# Side-chain swaps in a nanobody against a Thiomonas DUF7079 protein

The target is a DUF7079 family protein from an unclassified Thiomonas, and the sequence may represent a single domain of it.

Target sequence: MRIQDLGNSMTPDDREFIWTQLADFFTTADVAAYADFPRLAEFPLRDLREIFFGEVAIVCGHNLLGTTPSLSEGFDPDWVKREARRVIARRARGVRGRAAYLASRLVYRCLCGGVWREVEAALARLPRRSAP

The site is largely helical and hydrophobic. It includes target F25 to T28, N63 to G66, and much of the stretch from L106 to E118. The binder is a 123-residue nanobody, numbered sequentially along its chain and not by an antibody scheme.

Starting nanobody: QVQLVESGGGLVQAGGSLRLSCAASGASINDLLITWFRQAPGKEREFVAAVIFLIGFTTYLPSVKGRFTISRDNAKNTVYLQMSSLKPEDTAVYYCGGIRLNAGIPEGLRRYWGQGTQVTVSS

The two are predicted to dock like this:
Amino acid sequence: MRIQDLGNSMTPDDREFIWTQLADFFTTADVAAYADFPRLAEFPLRDLREIFFGEVAIVCGHNLLGTTPSLSEGFDPDWVKREARRVIARRARGVRGRAAYLASRLVYRCLCGGVWREVEAALARLPRRSAP
Amino acid sequence: QVQLVESGGGLVQAGGSLRLSCAASGASINDLLITWFRQAPGKEREFVAAVIFLIGFTTYLPSVKGRFTISRDNAKNTVYLQMSSLKPEDTAVYYCGGIRLNAGIPEGLRRYWGQGTQVTVSS
Repeated sequence: MRIQDLGNSMTPDDREFIWTQLADFFTTADVAAYADFPRLAEFPLRDLREIFFGEVAIVCGHNLLGTTPSLSEGFDPDWVKREARRVIARRARGVRGRAAYLASRLVYRCLCGGVWREVEAALARLPRRSAP
Repeated sequence: QVQLVESGGGLVQAGGSLRLSCAASGASINDLLITWFRQAPGKEREFVAAVIFLIGFTTYLPSVKGRFTISRDNAKNTVYLQMSSLKPEDTAVYYCGGIRLNAGIPEGLRRYWGQGTQVTVSS
């Protein structure tokens, strides 16, 4: 799926919401107790997946690499937003910035597939829409 | 579960070479991020090198880049750290670490460690 498709359908506030909601899946926080899954489900799953691997995993995936990685209260939302904006800026910074972004994306794609499956599973547990 | 066993440490003169082995069981080395760390007496554990064989990604501590090389033997499910041009400052206990790729939480937070192997480089 192309980045330009996401940009046409998504506001900056929507993107920040998605960033902060998905970030805590990289921690030991009880995301099921506080995440706004109904609002997350308003976005196409393919768009959530692209933001997850292209932006959130690059910011938050390091929590999987530490010797004692654990955030029982989740990430600081303001930190997540700042770092996600830096990721987006890096991919626009010419050849070196884009190369660094793509290298990071590949590494975290390999680390974080299981975390994405938890996101998918959480969304799949939502009640189905009524037929009327 | 995943077990990692290091071997191949020893005493070597400066300028010499040594090959460390990290034998894995309970998971394929191709399903792990494999790391090498080292710890000298009285110092904190220091990152040395990492590999994801699945995508051909390697990275090294700058002070060892060009001197240390990671390779593998898939038949033995073993990762190697070839160390060349060794210096006294490379003296440490070397540890092989592993993290499962594509794992969810909490398994993705679990780090597997070997017992370590001593490398001593005399001047």

Initially, CDR2 rests on target L106, V107 and C110, while CDR3 reaches both the N63 to L65 patch and the segment from C110 to E118. Every structure and every statement about binding here comes from prediction, not measurement. Each round modifies the parent, meaning the best design so far, and is compared with it.

## Round 1: F57V

F57V in CDR2 is disfavored by the calculation. The parent's F57 packs against target V107, whereas the valine variant cannot be placed reliably on the target. Valine is also hydrophobic, so the likely deficit is the reach and surface of the aromatic ring.

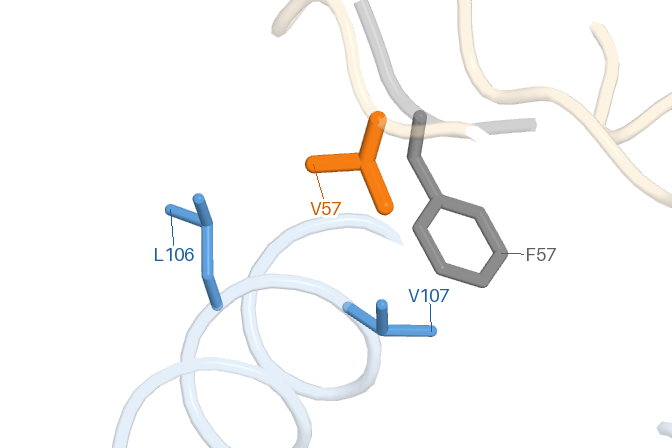
F57V beside target L106 and V107, with the old side chain in gray, the new one in orange and target residues in blue. Throughout, dashed lines are the polar contacts of just the one model drawn; only those that persist from model to model count as bonds in the text.

## Round 2: L109V

With L109V in CDR3, the modelled interaction gets weaker. Binder L109 lies against target N63 and L64, and no dependable complex emerges after the swap. Valine is shorter and branches closer to the backbone, which may keep it from reproducing leucine's fit.

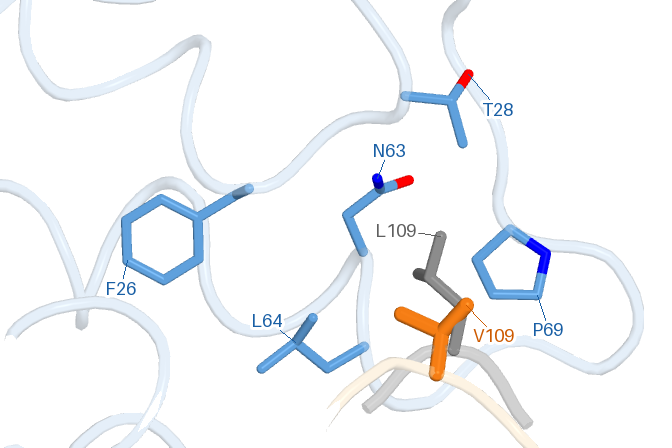
L109V overlaid on the parent's pose, near target F26, T28, N63 and L64.

## Round 3: L101Q

The CDR3 swap L101Q is predicted to bind worse. Binder L101 makes a leucine-to-leucine contact with target L111, while the glutamine variant has no well-defined binding mode. A polar amide is probably costly to bury against this nonpolar surface.

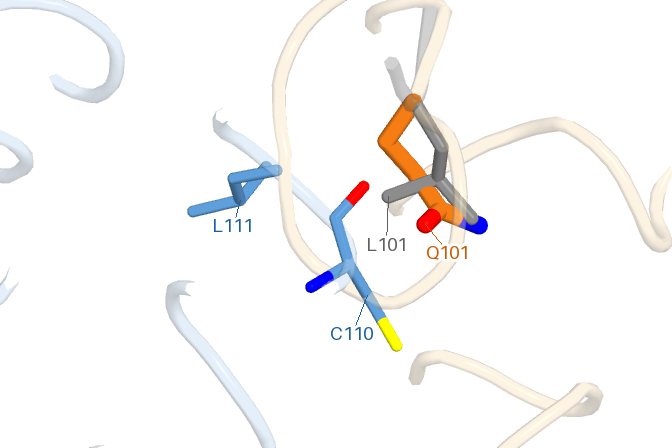
L101Q superimposed on the parent's pose, with target C110 and L111.

## Round 4: I105V

Predicted affinity decreases with I105V in CDR3. The parent's I105 packs against target V115, and its backbone hydrogen-bonds to target E118. Valine offers the same backbone groups, yet the pose becomes uncertain, suggesting that isoleucine's extra carbon helps seat the loop.

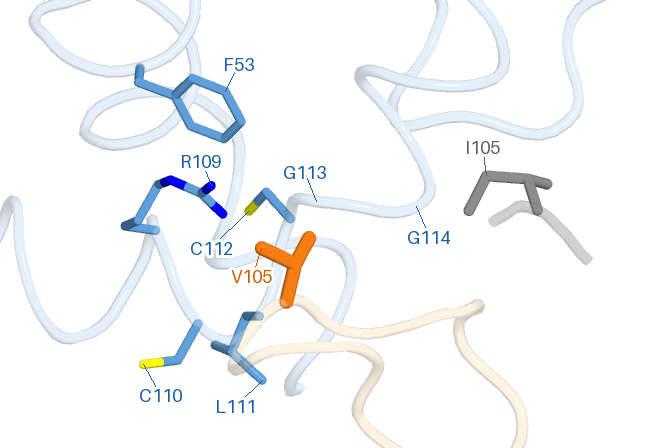
I105V laid onto the parent's pose, with target residues including R109 to G114.

## Round 5: L33H/A103G/L109F

L33H/A103G/L109F comes out behind in the prediction, with no reliable placement. In the parent, CDR1 residue L33 grazes target L65, A103 lightly touches target L111, G114 and V115, and L109 packs against target N63 and L64. Added polarity, a looser loop or a bulkier ring could each be responsible.

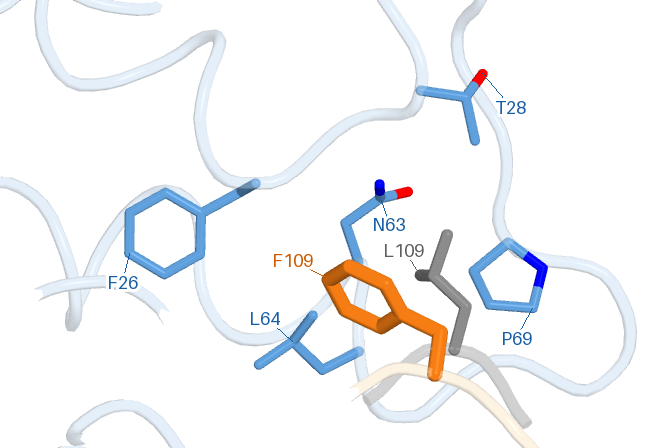
L109F in the parent's pose, near target F26, T28, N63 and L64.

## Round 6: G104N

The calculation disfavors G104N in CDR3. Binder G104 only brushes target G114, V115 and E118, so its contacts say little about why the asparagine variant lacks a settled pose. The loop may need glycine's small size or its unusual backbone freedom.

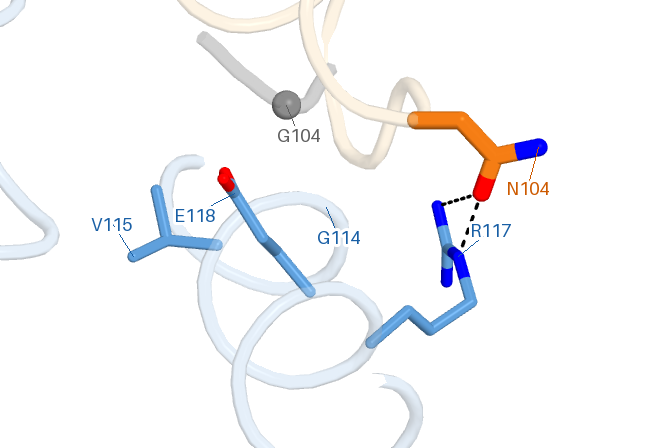
G104N beside target G114, V115, R117 and E118.

## Round 7: I55Y/I99M/I105K

I55Y/I99M/I105K is predicted to bind worse, and its position on the target is unresolved. All of the replaced isoleucines make nonpolar contacts: I55 in CDR2 with target L106, V107 and C110, I99 with target L65, and I105 with target V115. Tyrosine's bulk, methionine's flexibility and lysine's charge are all plausible but inseparable causes. The starting design remains the parent.

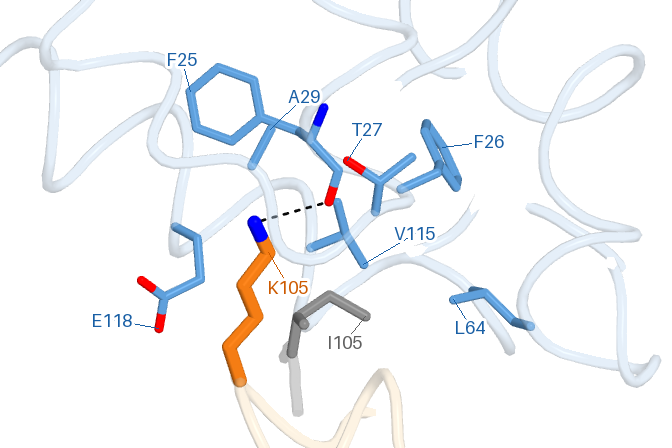
I105K with target residues including F26, L64, V115 and E118.

## Round 8: I55K/A103H/R111N

The modelled interaction weakens with I55K/A103H/R111N, and no credible complex forms. Lysine brings charge to the hydrophobic patch that I55 covers, and histidine adds bulk where A103 skims the target. Asparagine may be too short to replace binder R111's hydrogen bond to the backbone of target L65. No single swap can be blamed.

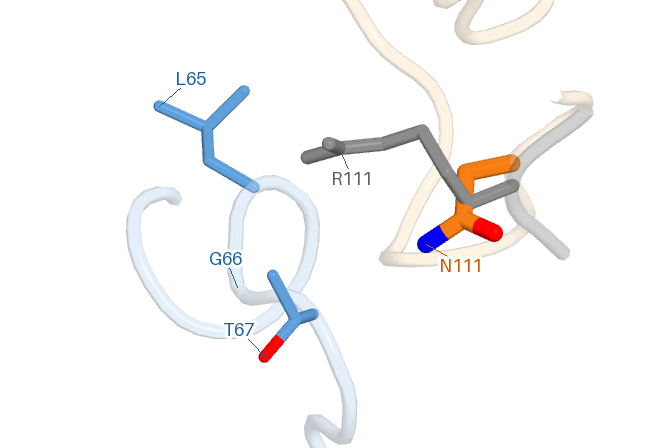
R111N overlaid on the parent's pose, next to target L65, G66 and T67.

## Round 9: P106R

P106R in CDR3 comes out far ahead in the prediction and becomes the parent. The proline has no steady target contact, whereas arginine packs against target T28. Nearby, binder A103 gains a backbone-to-backbone hydrogen bond with target V115, while binder N102 loses its bond to the target G113 backbone and its backbone pairing with target G114. The gain may reflect both arginine's reach and a resettling of the loop once proline's constraint is lifted.

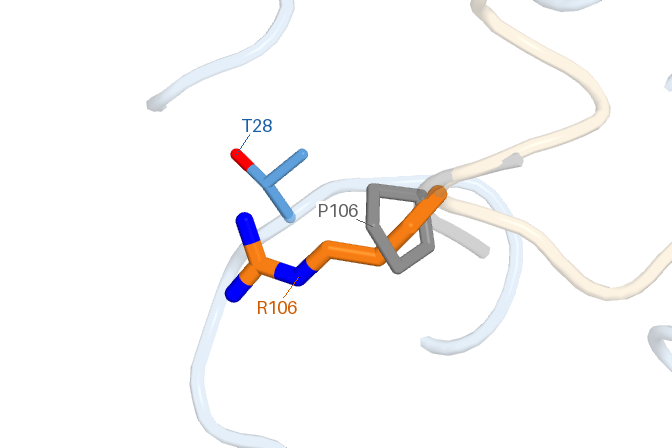
P106R beside target T28.

## Round 10: A103S

Predicted affinity decreases with A103S. The backbone bond between binder A103 and target V115 disappears, leaving serine in only light contact with target L111, G114 and V115. Binder N102 recovers the bonds lost in round 9 but gives up another to the target G114 backbone. Binder I105 gains packing on target L64, while binder L101 loses it on target C110 and L111. The added hydroxyl apparently shifts the loop at the expense of a hydrophobic anchor.

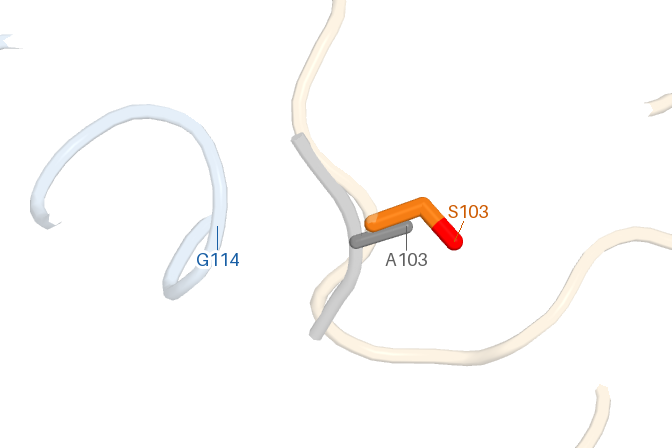
A103S beside target G114.

## Round 11: I52S

I52S in CDR2 is predicted to bind far worse, leaving no trustworthy pose. Binder I52 makes only a glancing contact with target V107, which does not explain so large an effect. It may instead support the loop that presents I55 and F57, a role poorly suited to a small polar residue.

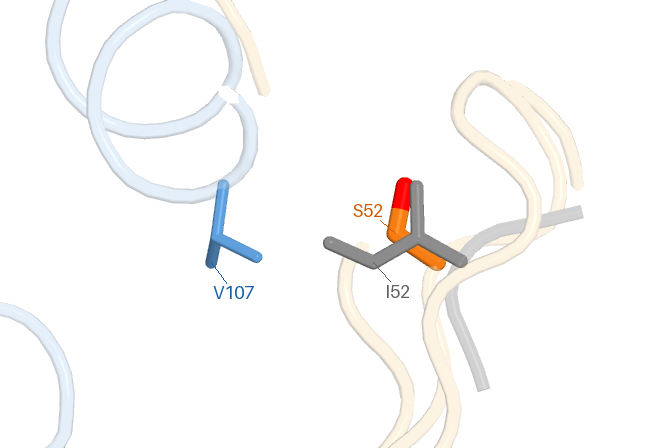
I52S near target V107.

## Round 12: R106G

R106G is strongly disfavored by the calculation. It removes the side chain that packs against target T28, and the complex is no longer well defined. Glycine also lacks proline's constraint, so simply freeing the backbone seems not to explain round 9. Arginine's side chain probably matters, and glycine may leave the loop too mobile.

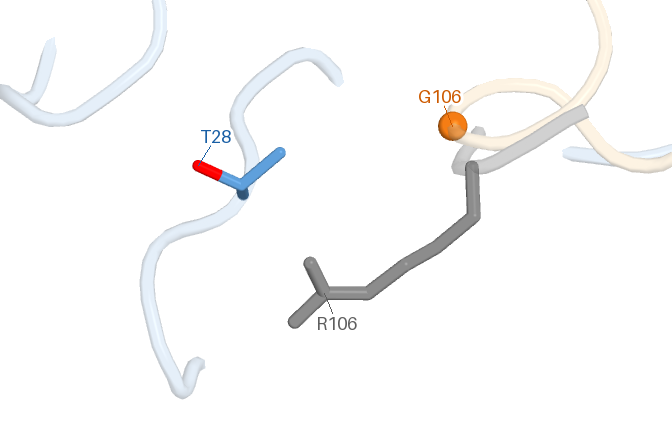
R106G laid onto the parent's pose, near target T28.

## Round 13: G108L

With G108L in CDR3, the modelled interaction gets stronger, and the swap is carried forward alongside P106R. Glycine scarcely reaches target L64, but leucine packs against both target L64 and L111. Binder L33 also settles onto target L65, while binder L109 loses its packing on target L64. The new side chain plausibly fills a hydrophobic gap between separate segments of the target.

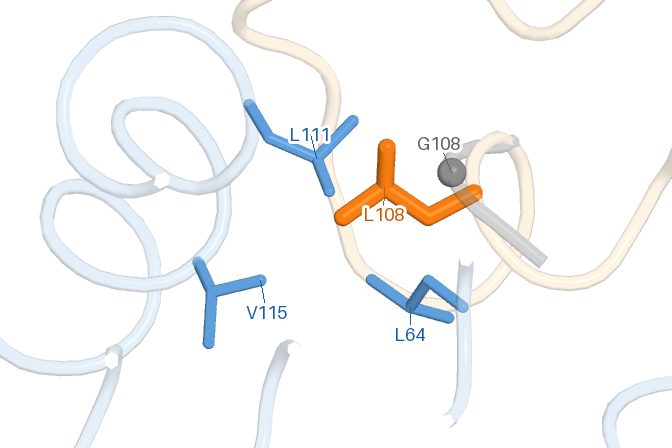
G108L among target L64, L111 and V115.

## Round 14: T58E

T58E in CDR2 leaves predicted affinity about the same and is not retained. Neither threonine nor glutamate makes a lasting contact with the target, which is consistent with the added charge having little effect.

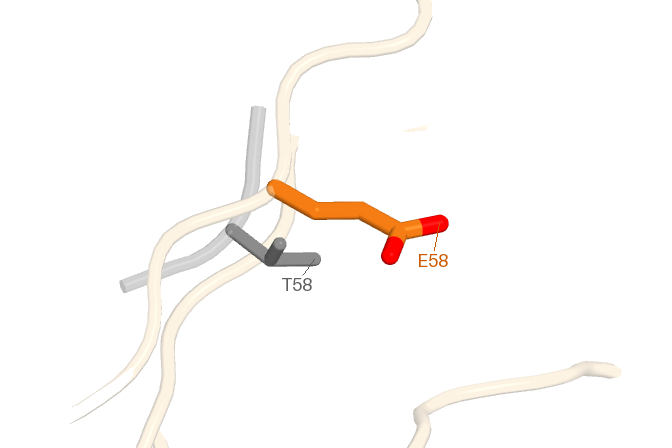
T58E, with no target residue close enough to be drawn.

## Round 15: I99T/R110K/R111K

The CDR3 combination I99T/R110K/R111K is favored by the calculation and becomes the parent. Binder I99 by now only grazes target L64 and L111, and threonine has no steady contact there. Binder position 110 stays off the target with either residue. Binder R111 hydrogen-bonds to the backbone of target L64 and G66, and lysine keeps only the bond to L64.

Elsewhere, binder T35 gains a hydrogen bond to the target L65 backbone, F57 packs against target L65, and framework F47 against target G66. Binder N102 loses hydrogen bonds to target C110, G114 and R117, although its backbone still bonds to R117. A closer fit around target L65 and G66 may outweigh these losses, but no individual swap can be credited.

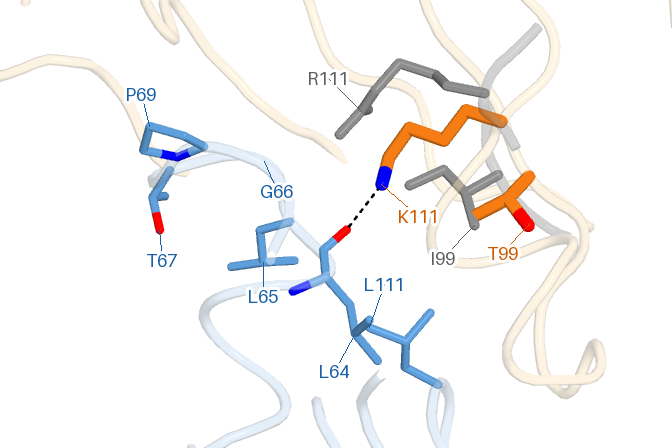
R111K and I99T near target L64, L65, G66 and L111.

## Round 16: N102E/G104L/K111G

N102E/G104L/K111G comes out far behind in the prediction, without a convincing pose. The parent's N102 packs against target G113 and hydrogen-bonds to target L111, G113 and R117. Glutamate's side chain cannot donate a hydrogen bond to a backbone carbonyl as asparagine's can. Leucine adds bulk where G104 skims target G114 and E118, and K111G removes the side chain bonded to the target L64 backbone. Any of these could contribute.

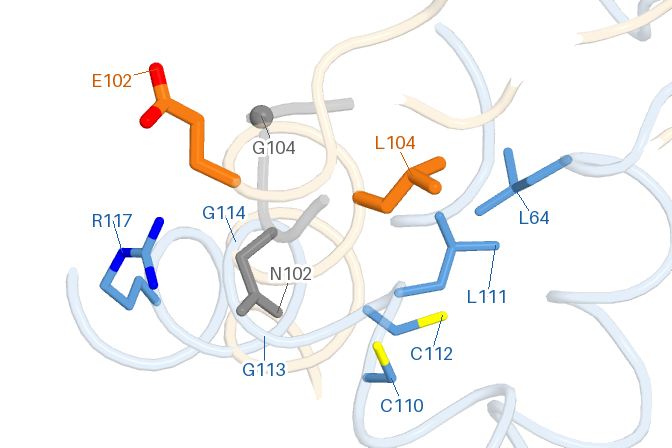
N102E and G104L overlaid on the parent's pose, near target C110 to G114 and R117.

## Final design

The best design is that of round 15, carrying I99T/P106R/G108L/R110K/R111K. It is predicted to bind far better than the starting nanobody, with a confidently modelled interface.

Final nanobody: QVQLVESGGGLVQAGGSLRLSCAASGASINDLLITWFRQAPGKEREFVAAVIFLIGFTTYLPSVKGRFTISRDNAKNTVYLQMSSLKPEDTAVYYCGGTRLNAGIRELLKKYWGQGTQVTVSS

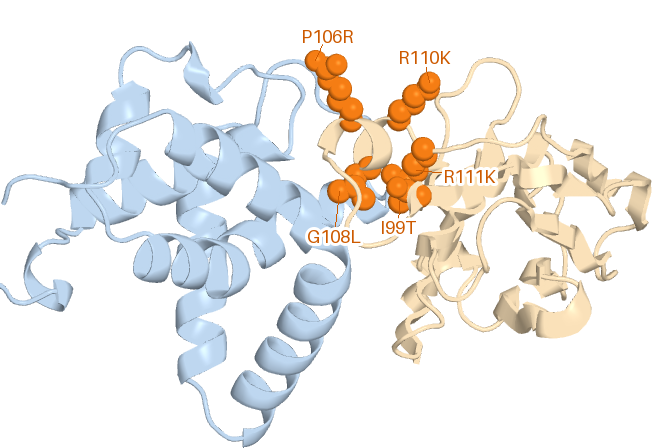
The final complex, with the target in pale blue, the binder in pale orange and side chains that differ from the start as orange spheres.

## What the target wants from a binder

The predictions favor broad hydrophobic coverage. Binder I55 covers target L106, V107 and C110, and aromatic F57 spans target L65 and V107. Leucines at binder positions 33, 101, 108 and 109 collectively meet target T27, L64, L65, C110 and L111. Binder I105 packs against target F26 and V115, and framework F37 and F47 against target G66.

The modelled hydrogen bonds largely involve backbone groups. Binder T35 and K111 reach the backbone of target L65 and L64, respectively, while N102 secures the target segment from L111 to R117. Arginine is preferred to proline or glycine at binder position 106, although its contact with target T28 is not prominent in the final model.

The calculations argue against shortening binder F57, I105 or L109 to valine, and against the polar swaps I52S, L101Q and A103S. They also favor keeping glycine at binder position 104. Lightly touching positions deserve individual attention: binder position 108 gains from a larger hydrophobic side chain in the prediction, whereas positions 52, 103 and 104 do best with their original residues among those tried.